The target is an HTH cro/C1-type domain-containing protein from Alphaproteobacteria.

Target sequence: MGDNWYSPEAATFGDRVAAAREAASMTQVQLAKRLGVKLGTLQGWEDDTAEPRANKLQMLAGLLNVSIMWLLNGEGDGVEGPVEDNAVPVAITDIMREMREMKIQMQQGADRLARLEKKLRLTLKEIEQ

Starting minibinder sequence: SSRRRQRRRRRIALVRQLLRELRRMRSSGPPPGILRNIDRIERKLYRMLSKLEAAEAAAANGADDDEADAILRR

Predicted structure:
Amino acid sequence: MGDNWYSPEAATFGDRVAAAREAASMTQVQLAKRLGVKLGTLQGWEDDTAEPRANKLQMLAGLLNVSIMWLLNGEGDGVEGPVEDNAVPVAITDIMREMREMKIQMQQGADRLARLEKKLRLTLKEIEQ
Amino acid sequence: SSRRRQRRRRRIALVRQLLRELRRMRSSGPPPGILRNIDRIERKLYRMLSKLEAAEAAAANGADDDEADAILRR
């Protein structure tokens, strides 16, 4: 089993919802209307700031003609990924590299903060004894 | 051709995916330096998306592959 573009390692739930919606040629407004939710609710799902409950997840899968499993983890009936063969334009590859570098910098900052928090907790524990 | 249209659609999907990733990165509250880079890259991606979508729209209205490719080269 090779990697796929929509596996949990490569994409989020919101990425899969957006991709399936775009493959079905719907706008966010159109999909939100068919689901009976506010536009902001669907935007939150696609931006991964909120998650649908089970009944809305079932409706999403049906409306988008993909399986629930594909929405959740990229397995099963879904949509094709965006990359054709191994050829990606240099301009896009450069942007992807820049984005990876920024993600690494943000992770390094988070890791440093976690280490400092642990040190502080241990120091405070020593003072209390 | 069908292959050229499929390639363009895949590129549109990739650019839209990268724009969604940038929105997620912005919402995490990054430092100002990273935020400025996010803004710069977002502008580049929107310019690419605009050209790809114009070429796709031209193809949908009956333009052939050479006409759609010319839009991308502009």

Every structure and binding outcome here was predicted by modeling the two proteins together, not measured.

## Candidate 1: E21F

The mutation E21F, in the binder's first helix, was predicted to weaken binding. It replaced a charged side chain with an aromatic one, but neither version could be placed reliably on the target, so contacts could not explain the result. The starting design remained the running best.

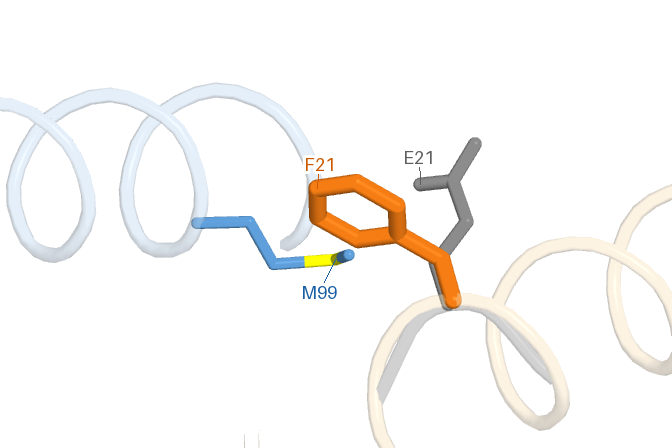
E21F near target Met99, with the old binder laid onto the new pose, the old side chain gray, the new one orange and the target blue. Throughout, dashed lines are the polar contacts of just the one model drawn; a bond that most other predictions lack is treated as absent in the text.

## Candidate 2: S28Q

S28Q, late in the first helix, was predicted to strengthen binding and became the running best. The binder now had a well-defined position, with its Gln28 resting against target Met106. Glutamine is longer than serine, and that extra reach may have helped seat the helix.

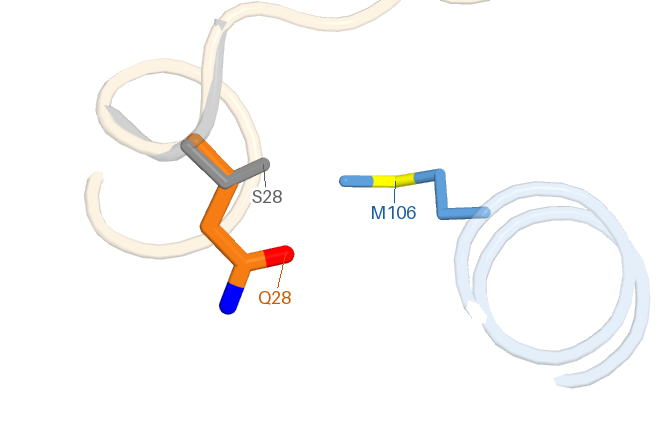
S28Q beside target Met106.

## Candidate 3: Q28L and I41W

With Q28L and I41W, predicted binding was much weaker. Binder Gln28 had touched target Met106, and Ile41, in the binder's second helix, had sat against target Ile95 and Glu98. The variant had no dependable placement. Tryptophan may have been too bulky, though its effect could not be separated from the leucine's.

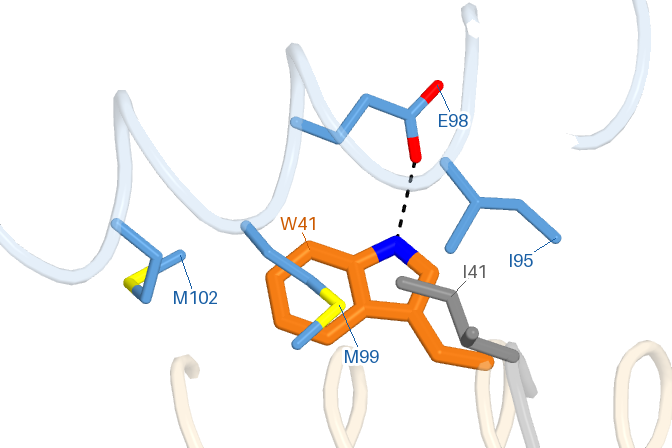
I41W among target Ile95, Glu98, Met99 and Met102.

## Candidate 4: Q17I and L18E

Q17I and L18E were expected to reduce affinity sharply. In the binder's first helix, Gln17 had contacted target Trp5, and Leu18 had lain against target Met96 and Met99. Burying a charge against methionines is usually costly, so the glutamate was a plausible, unproven reason that the complex became uncertain.

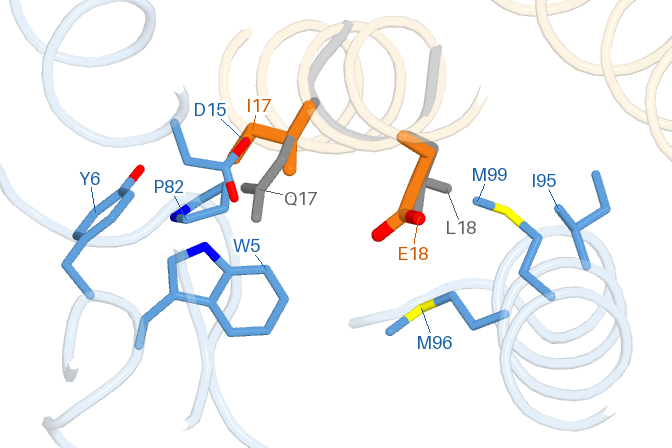
L18E and Q17I, overlaid on the earlier pose, near target Trp5, Met96 and Met99.

## Candidate 5: L14M

L14M ranked about the same as the running best and was not kept. Binder Leu14 had packed against target Trp5 and Ile92, whereas methionine only grazed target Val88 and Ile92. The binder shifted, and its Glu21 left target Lys103. A flexible hydrophobic side chain seemed tolerable here without offering any advantage.

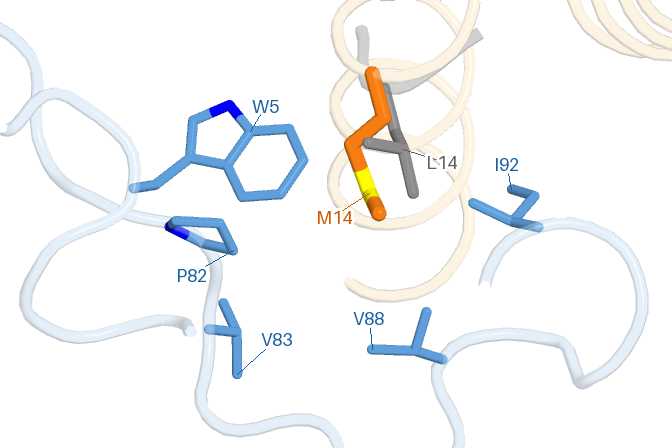
L14M with target Trp5, Val88 and Ile92.

## Candidate 6: L22E and L45I

The candidate carrying L22E and L45I was predicted to bind far more weakly. Binder Leu22 and Leu45, one on each helix, had touched target Met99 and Ile95 respectively, and no clear binding mode survived their replacement. Charge against methionine was again a suspect, although isoleucine's different branching could also have mattered.

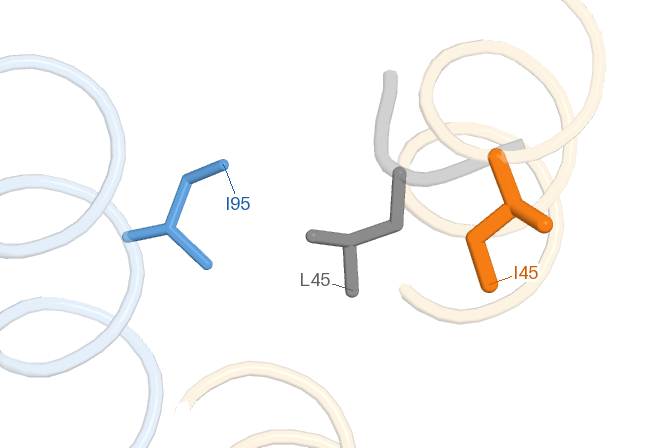
L45I, overlaid on the earlier pose, beside target Ile95.

## Candidate 7: L14F and M48L

Together, L14F and M48L ranked worse. Binder Leu14 and Met48 had both met target Ile92, with the first also touching target Trp5 and the second target Ile95. The variant could not be positioned with confidence. Both replacements were hydrophobic, which suggested that shape mattered in this patch too.

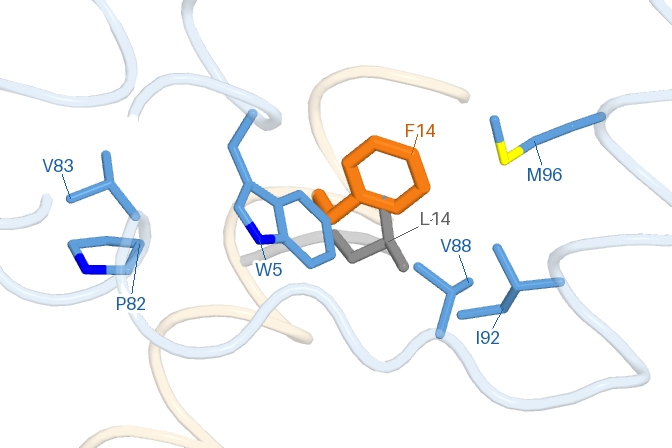
L14F near target Trp5, Val88, Ile92 and Met96.

## Candidate 8: R24K, P30V and I41M

R24K, P30V and I41M were predicted to weaken binding greatly. Binder Arg24 had lacked a consistent partner, but Pro30, in the binder's loop, had touched target Met106, and binder Ile41 had met target Ile95 and Glu98. Loosening the loop or reshaping the helix contact might explain why the binder no longer docked convincingly.

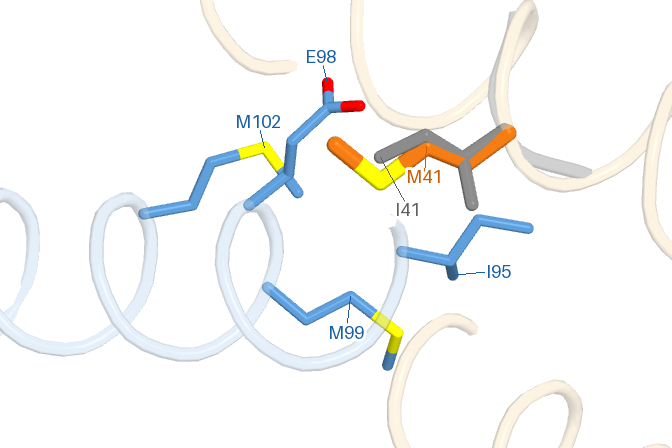
I41M, overlaid on the earlier pose, with target Ile95, Glu98, Met99 and Met102.

## Candidate 9: R10F and R24A

R10F and R24A left predicted binding essentially unchanged, so the running best stayed. Binder Arg10 had touched target Glu80, while phenylalanine met target Asn86 and Val88 in a shifted arrangement. Binder position 24 had no lasting contact either way, and binder Glu21 lost target Met99 and Lys103. Gains and losses may have canceled.

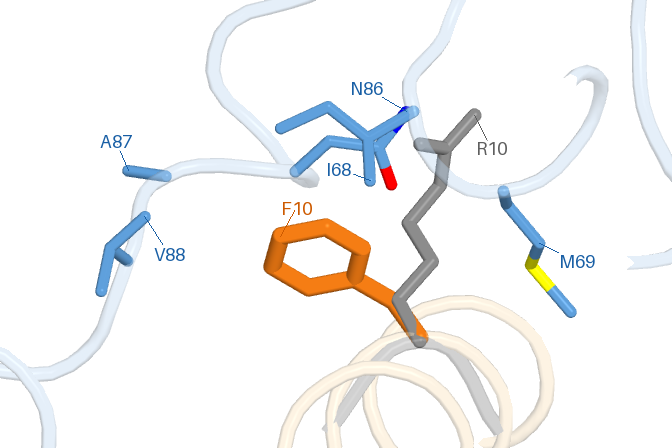
R10F near target Asn86 and Val88, with the old binder laid onto the new pose.

## Candidate 10: A13V, L14F and N37V

The combination of A13V, L14F and N37V ranked far worse. Binder Ala13 had brushed target Glu22, Leu14 had met target Trp5 and Ile92, and Asn37 had touched target Met102. As in candidate 7, a binder with Phe14 had no reliable placement, but the valines, which suit helices relatively poorly, could have contributed.

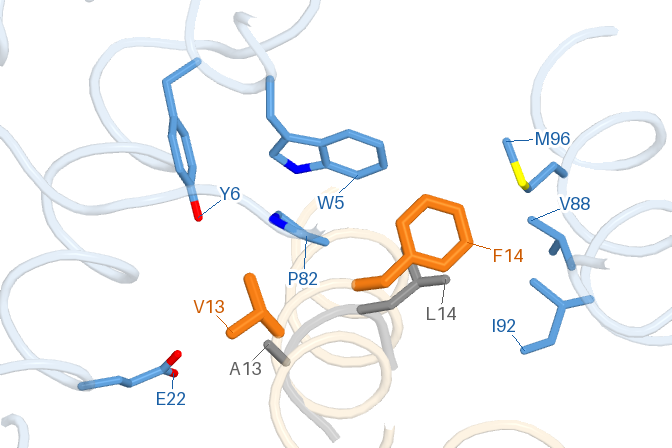
L14F and A13V with target Trp5, Glu22 and Ile92.

## Candidate 11: R20K and L22V

Predicted binding was weaker with R20K and L22V. Binder Arg20 had made no persistent contact, whereas binder Leu22 had leaned on target Met99. The shorter valine may have failed to reach that methionine, though the new complex was too uncertain to show it and the lysine was not tested alone.

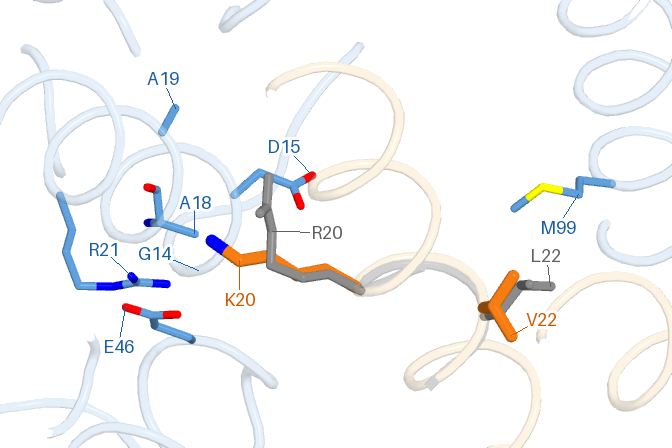
L22V and R20K, overlaid on the earlier pose, near target Asp15, Ala18 and Met99.

## Candidate 12: V15I and Q17K

With V15I and Q17K, the binder was predicted to bind more tightly, and both mutations joined S28Q in the running best. Binder Val15 had scarcely reached target Ile92, but the larger isoleucine packed against it. At binder position 17, lysine traded glutamine's contact with target Trp5 for a hydrogen bond to the backbone of target Ala10 and packing against target Ala11 and Asp15.

Nearby, binder Arg16 gained a salt bridge to target Glu22, and binder Arg20 met target Asp15. Fuller hydrophobic packing and added positive charge beside an acidic surface may both have helped.

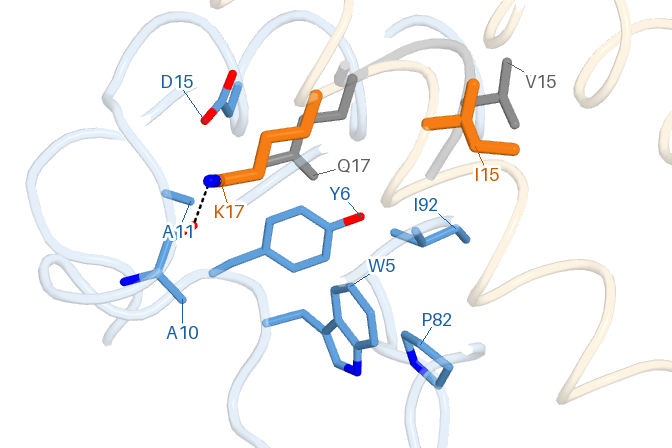
Q17K and V15I with target Ala10, Ala11, Asp15 and Ile92.

## Candidate 13: N37S, M48L and E56D

N37S, M48L and E56D, all in the second helix, were expected to reduce affinity. Binder Ser37 kept only a trace of asparagine's contact with target Met102, and position 48 moved from target Ile92 to Ala91. Binder position 56 had no regular partner before or after.

The binder shifted, bringing its Arg11 onto target Ile92 but separating its Arg10, Leu14 and Arg16 from target Pro82, Trp5 and Glu22 respectively. Shorter side chains on one helix may thus have disturbed the other.

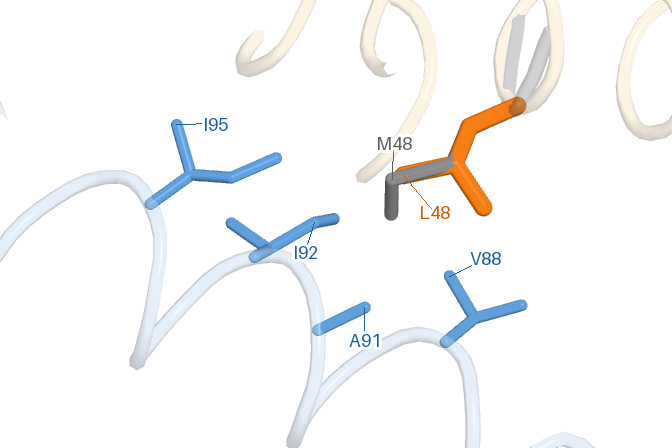
M48L near target Ala91 and Ile92, with the old binder laid onto the new pose.

## Candidate 14: S27A

S27A made no appreciable difference to predicted binding and was not retained. Neither serine nor alanine engaged the target consistently from this spot late in the first helix, so the hydroxyl group appeared dispensable.

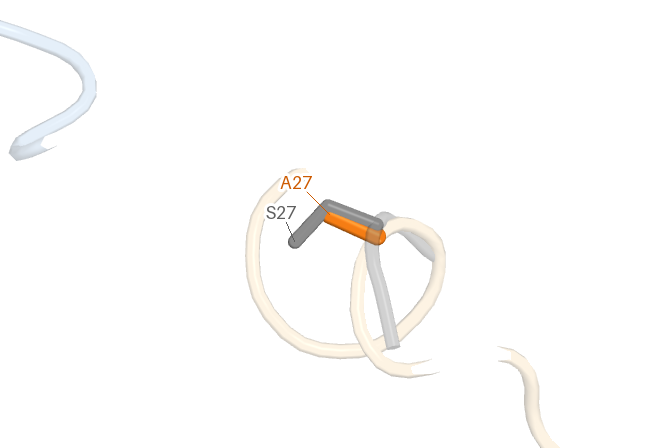
S27A, with no target residue close enough to be drawn.

## Candidate 15: R11I, E21D and K44E

R11I, E21D and K44E were expected to enhance affinity, and all three entered the running best. Binder Ile11 kept arginine's contact with target Pro89, offering that ring a nonpolar neighbor. Binder Glu44 settled against target Ile95, which lysine had only skimmed.

Other changes looked less helpful. Binder Glu21 had touched target Met99 and formed a salt bridge with target Lys103, whereas aspartate sat near the like charge of target Asp15. Binder Lys17 also lost target Ala11. The contacts did not clearly account for the gain.

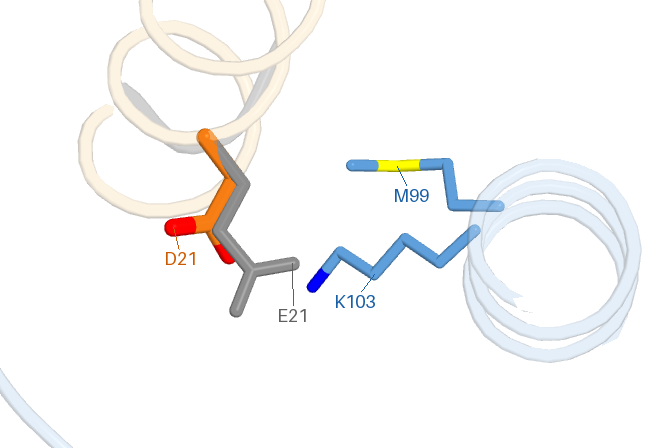
E21D with target Met99 and Lys103.

## Candidate 16: R10F and D21E

R10F with the reversal D21E was predicted to weaken binding. Binder position 10 gave up a salt bridge to target Glu80, kept target Pro82 and added target Trp5 and Val88. Binder Glu21 recovered target Met99 and Lys103, and binder Lys17 regained target Ala11, but binder Arg24 lost a hydrogen bond to the backbone of target Glu46. That loss may have mattered, yet the contacts alone gave no firm explanation.

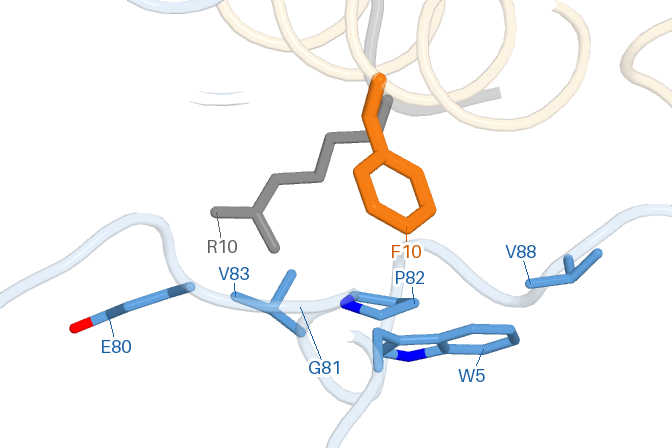
R10F among target Trp5, Glu80, Pro82 and Val88.

## Candidate 17: R10F and S27A

Paired with S27A, R10F gave stronger predicted binding and a new running best. Binder Phe10 again gave up the salt bridge to target Glu80, this time lying against target Trp5, Pro82, Glu84 and Val88. Binder Ala27 lightly touched target Thr49.

An aromatic ring plausibly suited these mostly nonpolar loop residues. S27A had been neutral alone, albeit in an earlier design, which pointed tentatively to phenylalanine as the benefit here and to D21E as the cost in candidate 16. Across its three pairings, R10F seemed to depend on context.

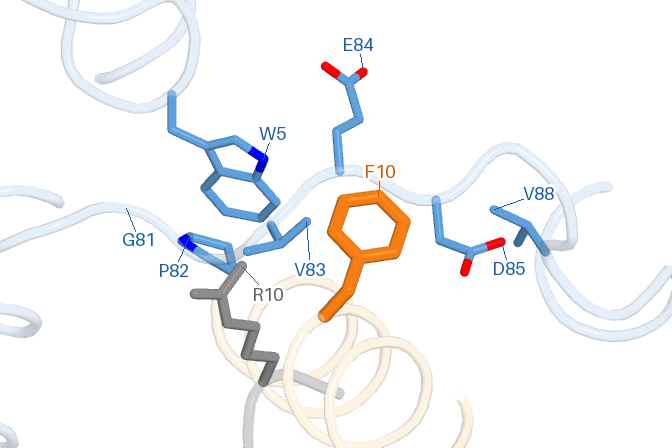
R10F with target Trp5, Pro82, Glu84 and Val88.

## Candidate 18: L22F

L22F ranked about level with the running best and was not adopted. Binder Phe22 kept leucine's contact with target Met99 and also reached target Met102. Binder Ile34 gained contact with that same Met102 while binder Asn37 and Ile38 lost it, and binder Ile41 left target Met99. The larger ring apparently redistributed the packing without improving it.

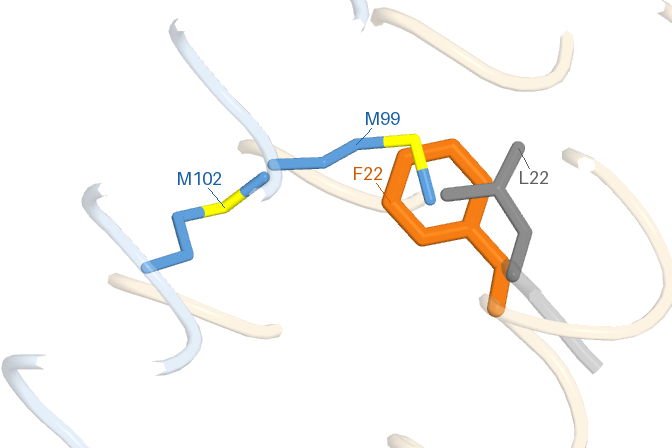
L22F beside target Met99 and Met102.

## What this target wants from a binder

Candidate 17 was the best overall and ranked far better than the start. It carried R10F, R11I, V15I, Q17K, E21D, S27A, S28Q and K44E.

Final sequence: SSRRRQRRRFIIALIRKLLRDLRRMRAQGPPPGILRNIDRIERELYRMLSKLEAAEAAAANGADDDEADAILRR

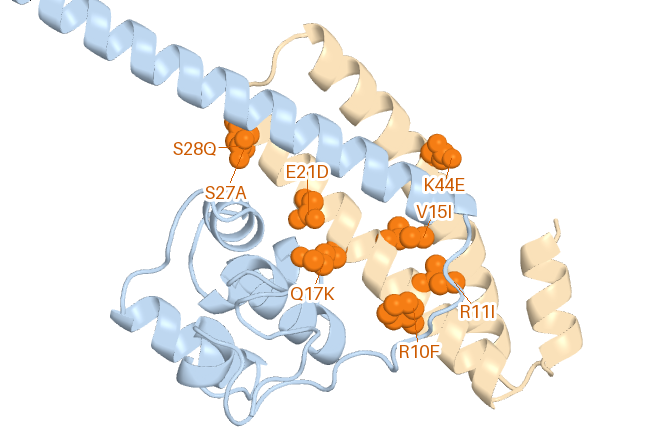
The final complex, with the target pale blue, the binder pale orange and the side chains that differ from the start as orange spheres.

The predictions favored a largely hydrophobic face along the target helix running from Ile92 to Met106. Binder Leu14 and Ile15 met target Ile92, binder Leu18 and Leu22 covered target Met99, and binder Met25, Ile34, Ile38, Ile41 and Leu45 extended the packing. Binder Gln28, from the only mutation to rank better alone, joined binder Pro30 against target Met106. At the other end, aromatic Phe10 and aliphatic Ile11 on the binder rested against the target's loops.

Beside this face, the predictions favored positive charge opposite the target's acidic residues. Binder Lys17, Arg20 and Arg24 formed salt bridges with target Asp15, with Arg24 also reaching target Asp48. Binder Arg16, Arg23 and Arg40 paired with target Glu22, Asp47 and Glu98 respectively. At binder position 21, aspartate appeared preferable despite its closeness to target Asp15, and in the final model it formed a salt bridge with target Lys103.

The predictions argued against phenylalanine at binder position 21, at least in the starting design. More tentatively, because these mutations came in combinations, they disfavored glutamate at binder positions 18 and 22, valine at 22, phenylalanine at 14, leucine at 48, and tryptophan or methionine at 41. Overall, they favored keeping the central packing positions uncharged and closely fitted, with basic side chains alongside.